# Editing a minibinder against a PIN domain protein

The target is a PIN domain-containing protein from Amycolatopsis.

Target sequence: MILVADASFATKVLLEEEGTDIALSWWNEESAIWCAPSIVEVEVEAVLAVRQRRDPKVFGRHRHKLASTTWANMLDGFVLHTIDREVAHLASRLIRDHGPLRGADACYLAVAAQLLEEGPGTEVVLGSFDQQQRRAASAAGIPLTALSPPRSTEGPS

Starting binder: MSLEELLERREEQIEEFFEDAEEFLEGIMKEVAEARKSGEDEEDDEDLLEEALAEASSMAKAFSRGQIRRIIRAARRR

Predicted complex (target, then binder):
Amino acid sequence: MILVADASFATKVLLEEEGTDIALSWWNEESAIWCAPSIVEVEVEAVLAVRQRRDPKVFGRHRHKLASTTWANMLDGFVLHTIDREVAHLASRLIRDHGPLRGADACYLAVAAQLLEEGPGTEVVLGSFDQQQRRAASAAGIPLTALSPPRSTEGPS
Amino acid sequence: MSLEELLERREEQIEEFFEDAEEFLEGIMKEVAEARKSGEDEEDDEDLLEEALAEASSMAKAFSRGQIRRIIRAARRR
């Protein structure tokens, strides 16, 4: 099974917040392959920087440094996809057909759509907590993460 | 990359994570010590420490699984 994870989904694995239990269940699922467009590296780092700037008493430089080290380690486990002309073209079509969507968000959908097309027998799901992105994915026929572990009834970590 | 180089790289990543975690926890302990000097509520100090430990634990889980996933991915390549 392939999970295309957006920055919000990856951040919930990295930081303890609402929805972390769901994101961690996917991270602990050993059969799940985590994919994302390569921009996910920059997007998560940007989230960390904003957290520190917005609330340095809660998310200070030491917490930020630890999170960045953890994120670099997580990222090595991802299969990253280049945002080439083909991905960008597909992302543009998704925005036109199912917008509104931010450009970066559409790239995650484009990668998921591309993977579904390349492997018709391969399960692909989009991991996102963003309602707008989830609506666009559903409209485009891209499967979404459930609130529980993958179809297997047994998935211990 | 040789197996020895791969293992050295993983050892370095593990050492860096623990150093960063230590710096994070030391920072929290310093904040608690300063709060006690100013006479702040002990209940707030316990909540701060508990939250910091939960966060460090959560990141340790993510880090550990990241190392496991790298091993599994490497074993599956042909």

All structures and binding outcomes here are computed predictions, not laboratory measurements.

## F to L at position 24

If F to L at position 24 is introduced into the binder's first helix, predicted binding weakens. Leucine keeps the hydrophobic character but loses the ring. Neither version docks reliably, so contacts cannot explain the difference. The starting design remains the incumbent, the best design so far.

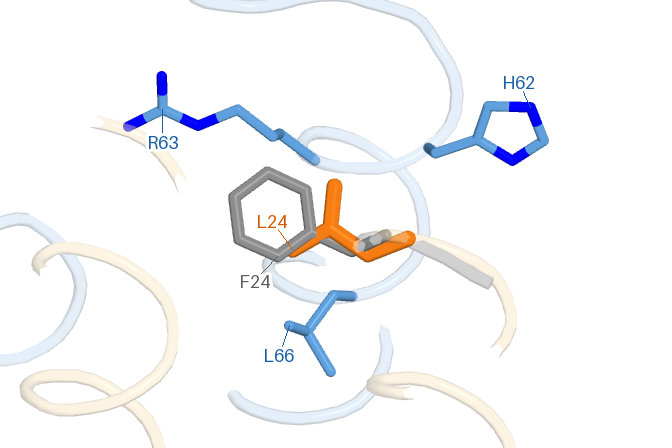
F to L at position 24 near target H62, R63 and L66, with the old side chain gray, the new one orange and target residues blue. Dashes in these pictures mark polar contacts in a single prediction; the text counts only contacts that most of the models share.

## F to D at position 24

F to D at position 24 is expected to weaken the complex. A small, charged side chain replaces a large, nonpolar one, again without a settled pose to interpret. F24 stays.

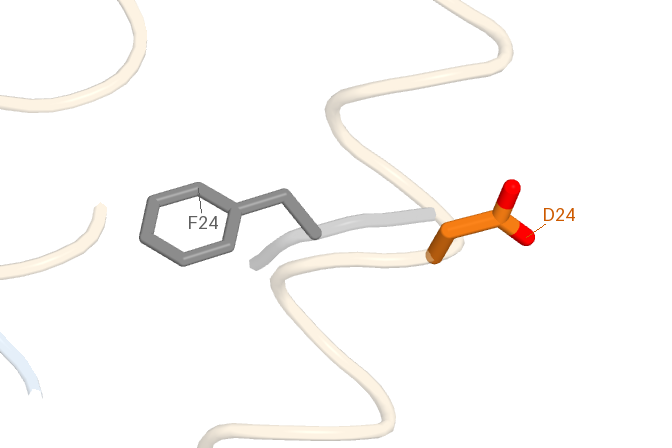
F to D at position 24, with the old binder laid onto the new pose and no target residue close enough to draw.

## S to T at position 58

With S to T at position 58, in the second helix, predicted binding is on par with the incumbent's. Threonine keeps the hydroxyl and adds a methyl group. Docking remains uncertain, and the edit is not kept.

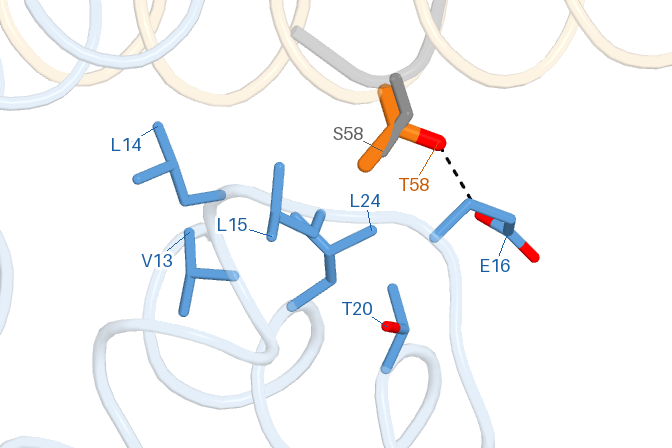
S to T at position 58, with target residues including V13, L14 and L15.

## A to N at position 62 and R to Q at position 76

This step pairs A to N at position 62 with R to Q at position 76, and modelled binding drops. The second helix gains amides in place of a methyl group and a positive charge. No dependable contacts explain the drop, and neither edit can be blamed alone. Both are discarded.

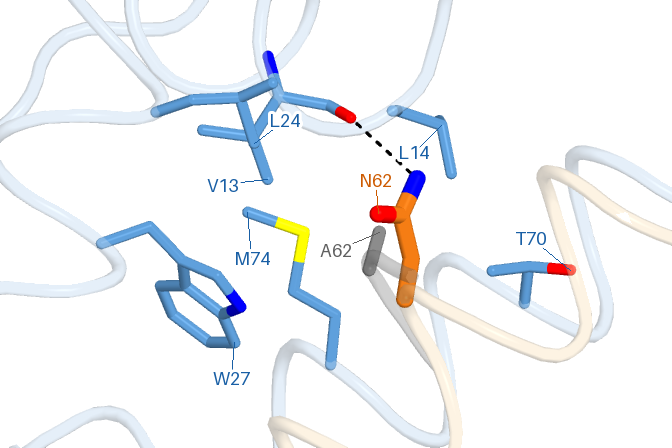
A to N at position 62, with target residues including W27, T70 and M74.

## A to G at position 62

A to G at position 62 lowers predicted affinity. Glycine favors helices less than alanine does, which may matter, but the pose is too uncertain to say. A62 stays.

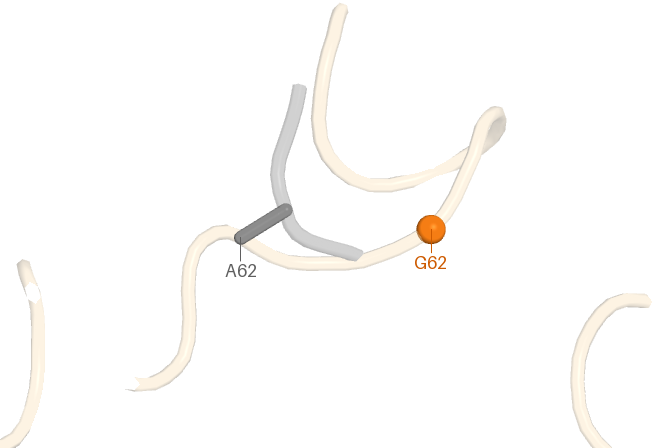
A to G at position 62, with the old binder laid onto the new pose and no target residue close enough to draw.

## E to R at position 55

If E to R at position 55 reverses a charge on the second helix, predicted binding weakens. There are no reliable contacts before or after to supply a reason, and the incumbent stands.

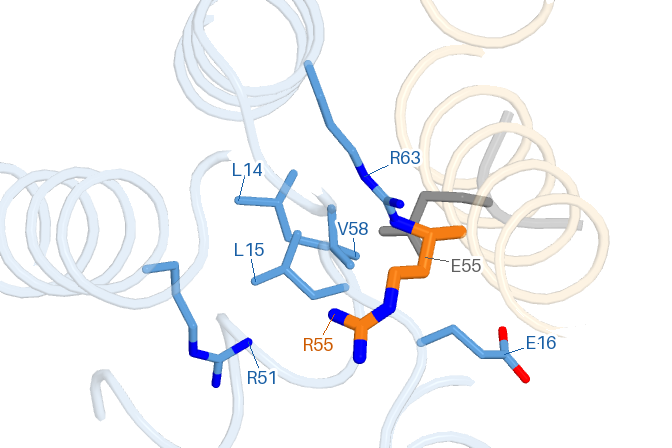
E to R at position 55, with target residues including E16, R51 and R63.

## G to S at position 27

G to S at position 27 is expected to strengthen the complex. The binder now takes a defined pose, with S27, in the first helix, resting against target H62. Serine offers a small contact surface and is less flexible than glycine, and either property could help. This variant becomes the incumbent.

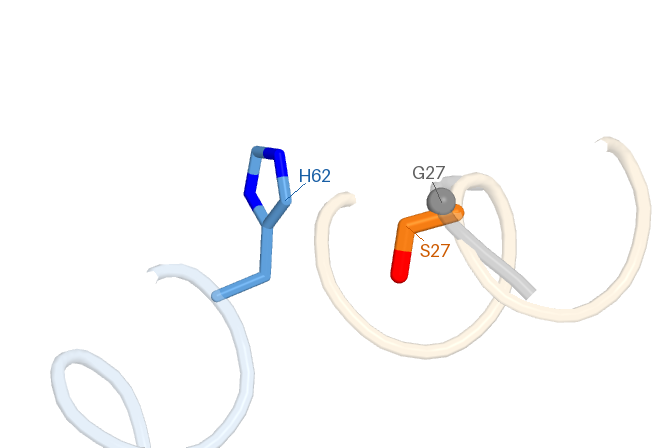
G to S at position 27, beside target H62.

## F to R at position 24

With F to R at position 24, predicted binding is far weaker than the incumbent's. Binder F24 lies against target H62, R63 and L66, whereas the arginine variant has no settled pose. Since leucine and aspartate also fared worse in the starting design, the likely inference is that this patch prefers a broad aromatic ring. F24 stays.

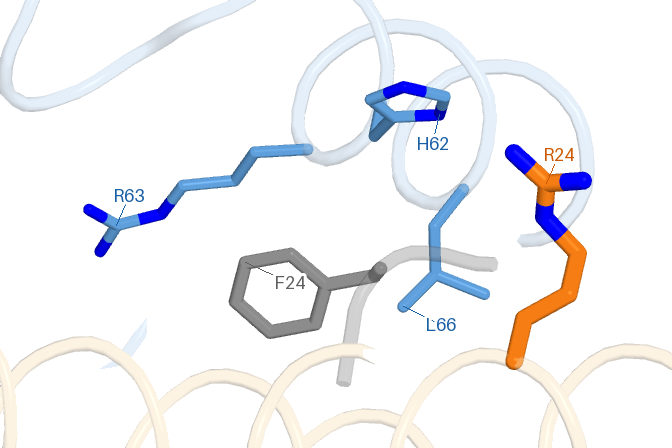
F to R at position 24, with the variant laid onto the earlier pose near target H62, R63 and L66.

## E to N at position 23 and R to K at position 73

This step combines E to N at position 23 with R to K at position 73, and modelled binding rises sharply. In the first helix, E23 forms a salt bridge with target K65, while N23 only grazes target H62. In the second, K73 preserves the arginine's hydrogen bonding to the backbone of target D76 and F78 and adds packing against G77 and F78.

Elsewhere, binder E16 takes up a salt bridge with target K65, binder F63 meets target T70, and binder A62 leaves target M74. The new arrangement may seat both helices better, but neither edit can be credited alone. Both are carried forward.

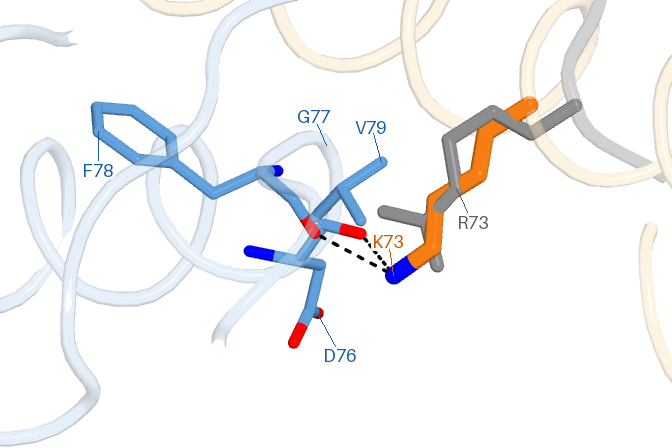
R to K at position 73, with target D76, G77, F78 and V79.

## R to F at position 65

R to F at position 65, in the second helix, greatly lowers predicted affinity. Arginine lies against target W27 and N28 and forms a salt bridge with E30. Phenylalanine cannot pair with that charge and holds no lasting contact.

The pose shifts. Binder R10 and Q13 reach target N73, and binder K61 reaches target L24, but binder F63 and Q67 lose their hydrogen bonds to N73, and F63 leaves target T70. R65 appears to anchor the orientation, and it stays.

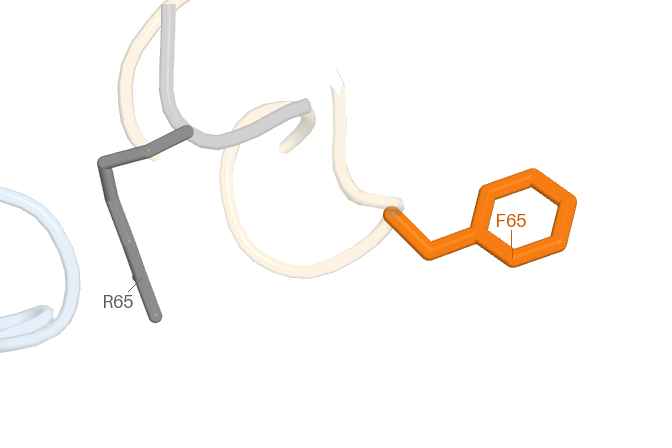
R to F at position 65, with the old binder laid onto the new pose and no target residue close enough to draw.

## E to R at position 16

If E to R at position 16 is introduced into the first helix, predicted binding weakens greatly. Glutamate pairs with target K65 and touches T69. Arginine would put like charges together, which plausibly explains why the variant no longer docks reliably. E16 stays.

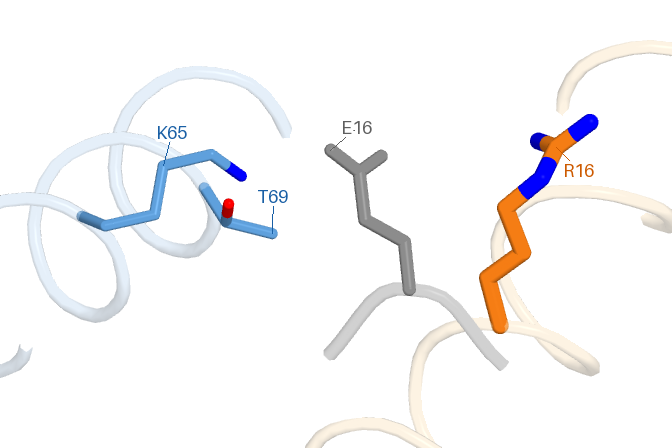
E to R at position 16, with the variant laid onto the earlier pose near target K65 and T69.

## R to Q at position 70

R to Q at position 70, in the second helix, is expected to strengthen the complex. Arginine merely rests against target D76. Glutamine keeps that contact and hydrogen bonds to both the backbone and side chain of target N73, although binder Q67 stops packing there. An amide can donate and accept hydrogen bonds, which seems to suit the asparagine. The edit joins the incumbent.

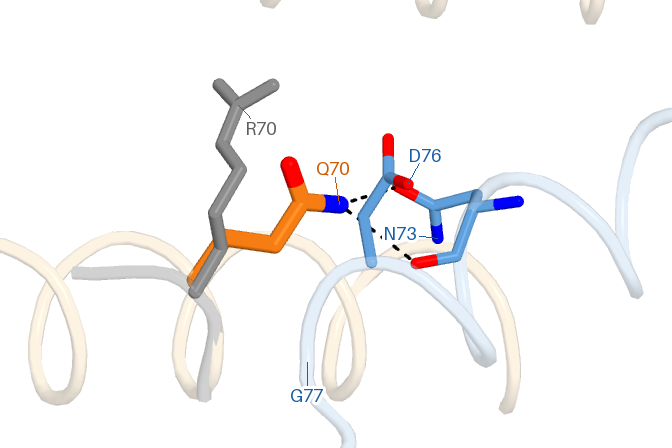
R to Q at position 70, with target N73, D76 and G77.

## M to E at position 59

With M to E at position 59, predicted binding is far weaker than the incumbent's. Methionine, on the second helix, nestles against target L66 and A67, while the glutamate variant lacks a reliable pose. Placing a charge against this nonpolar surface is probably costly. M59 stays.

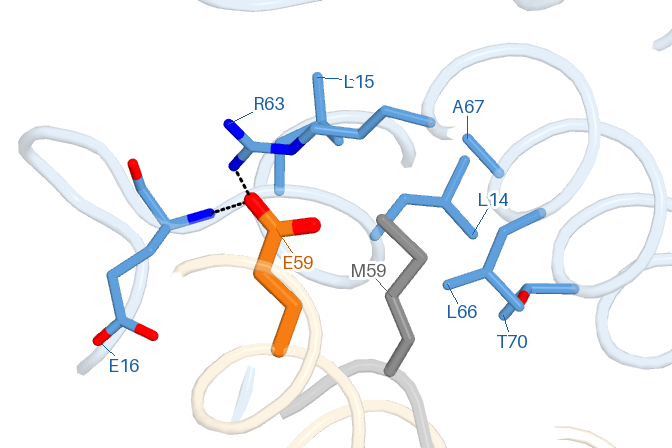
M to E at position 59, with target residues including L14, L66, A67 and T70.

## E to I at position 55

This step makes E to I at position 55, and modelled binding rises. Both side chains lie against target R63, but binder M59 now also reaches target L14 and T70. Given the earlier decline with arginine, removing the negative charge seems insufficient; a nonpolar side chain may help the neighboring methionine settle. The edit is carried forward.

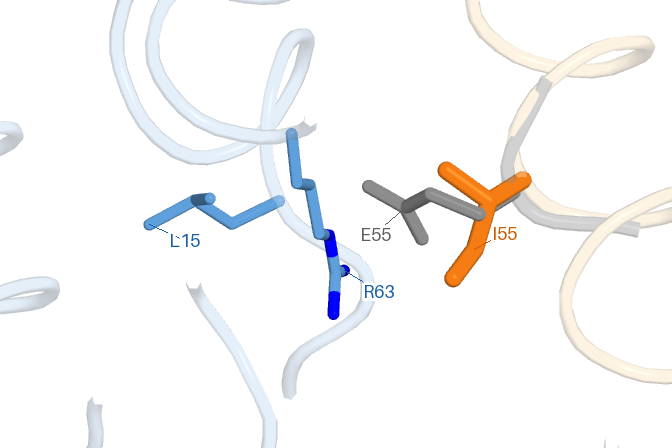
E to I at position 55, with target L15 and R63.

## A to S at position 54

A to S at position 54, in the second helix, leaves predicted affinity about the same. Alanine has no persistent contact and serine only brushes target E16, so the hydroxyl apparently adds little. The incumbent stands.

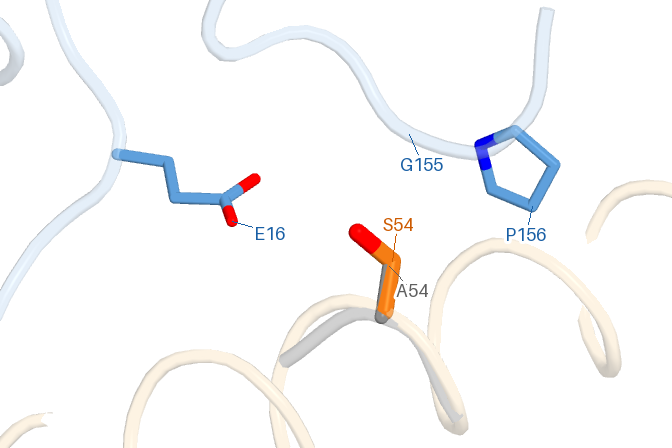
A to S at position 54, with target E16, G155 and P156.

## M to L at position 59

If M to L at position 59 is introduced, predicted binding weakens greatly. Methionine fits against target L14, L66 and T70, but the leucine variant has no settled pose. With glutamate also faring badly, the site seems to need both nonpolar character and methionine's flexible, unbranched reach. M59 stays.

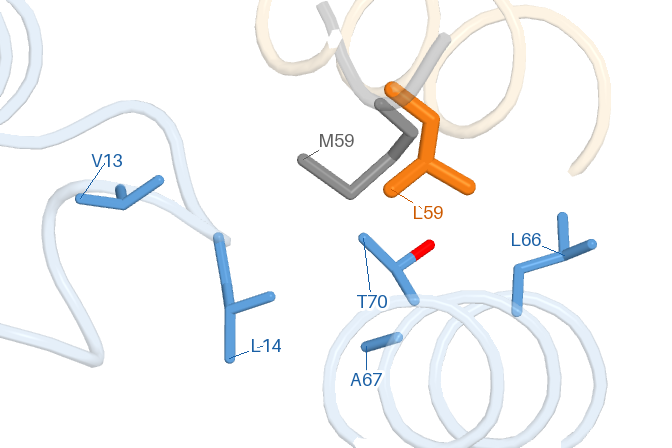
M to L at position 59, with target residues including L14, L66 and T70.

## The resulting design

The best design carries E to N at position 23, G to S at position 27, E to I at position 55, R to Q at position 70 and R to K at position 73. It is predicted to bind far better than the starting design, with a well-defined interface.

Final binder: MSLEELLERREEQIEEFFEDAENFLESIMKEVAEARKSGEDEEDDEDLLEEALAIASSMAKAFSRGQIRQIIKAARRR

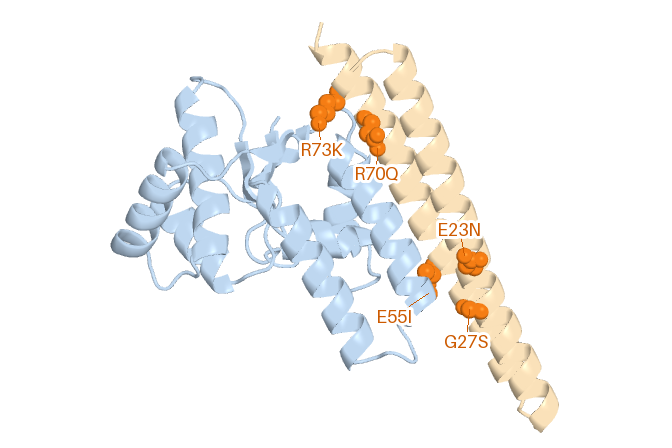
The final complex, with the target pale blue, the binder pale orange and side chains that differ from the start as orange spheres.

## What the target wants from a binder

The predictions favor nonpolar packing around target L66. The binder supplies an aromatic ring at position 24, methionine at 59 and the untested F17. Beside them, isoleucine at 55 meets target R63, and a small serine at 27 meets target H62.

Around this patch, the predictions favor matched polar groups: acidic binder residues at 16 and 20 for target K65, arginine at 65 for target E30, and glutamine at 70 for target N73. Binder K73 hydrogen bonds to the target backbone at D76 and F78, though it was only tested together with N23. Binder R9 and Q13 engage target D76, binder F63 and Q67 engage N73, and binder R69 grips the backbone around W27. These positions, like 20, were never edited, so their importance is inferred from contacts alone.

The predictions disfavor losing the ring at position 24, a positive charge at 16 or 55, phenylalanine at 65, glycine at 62, and either a charge or branched leucine at 59.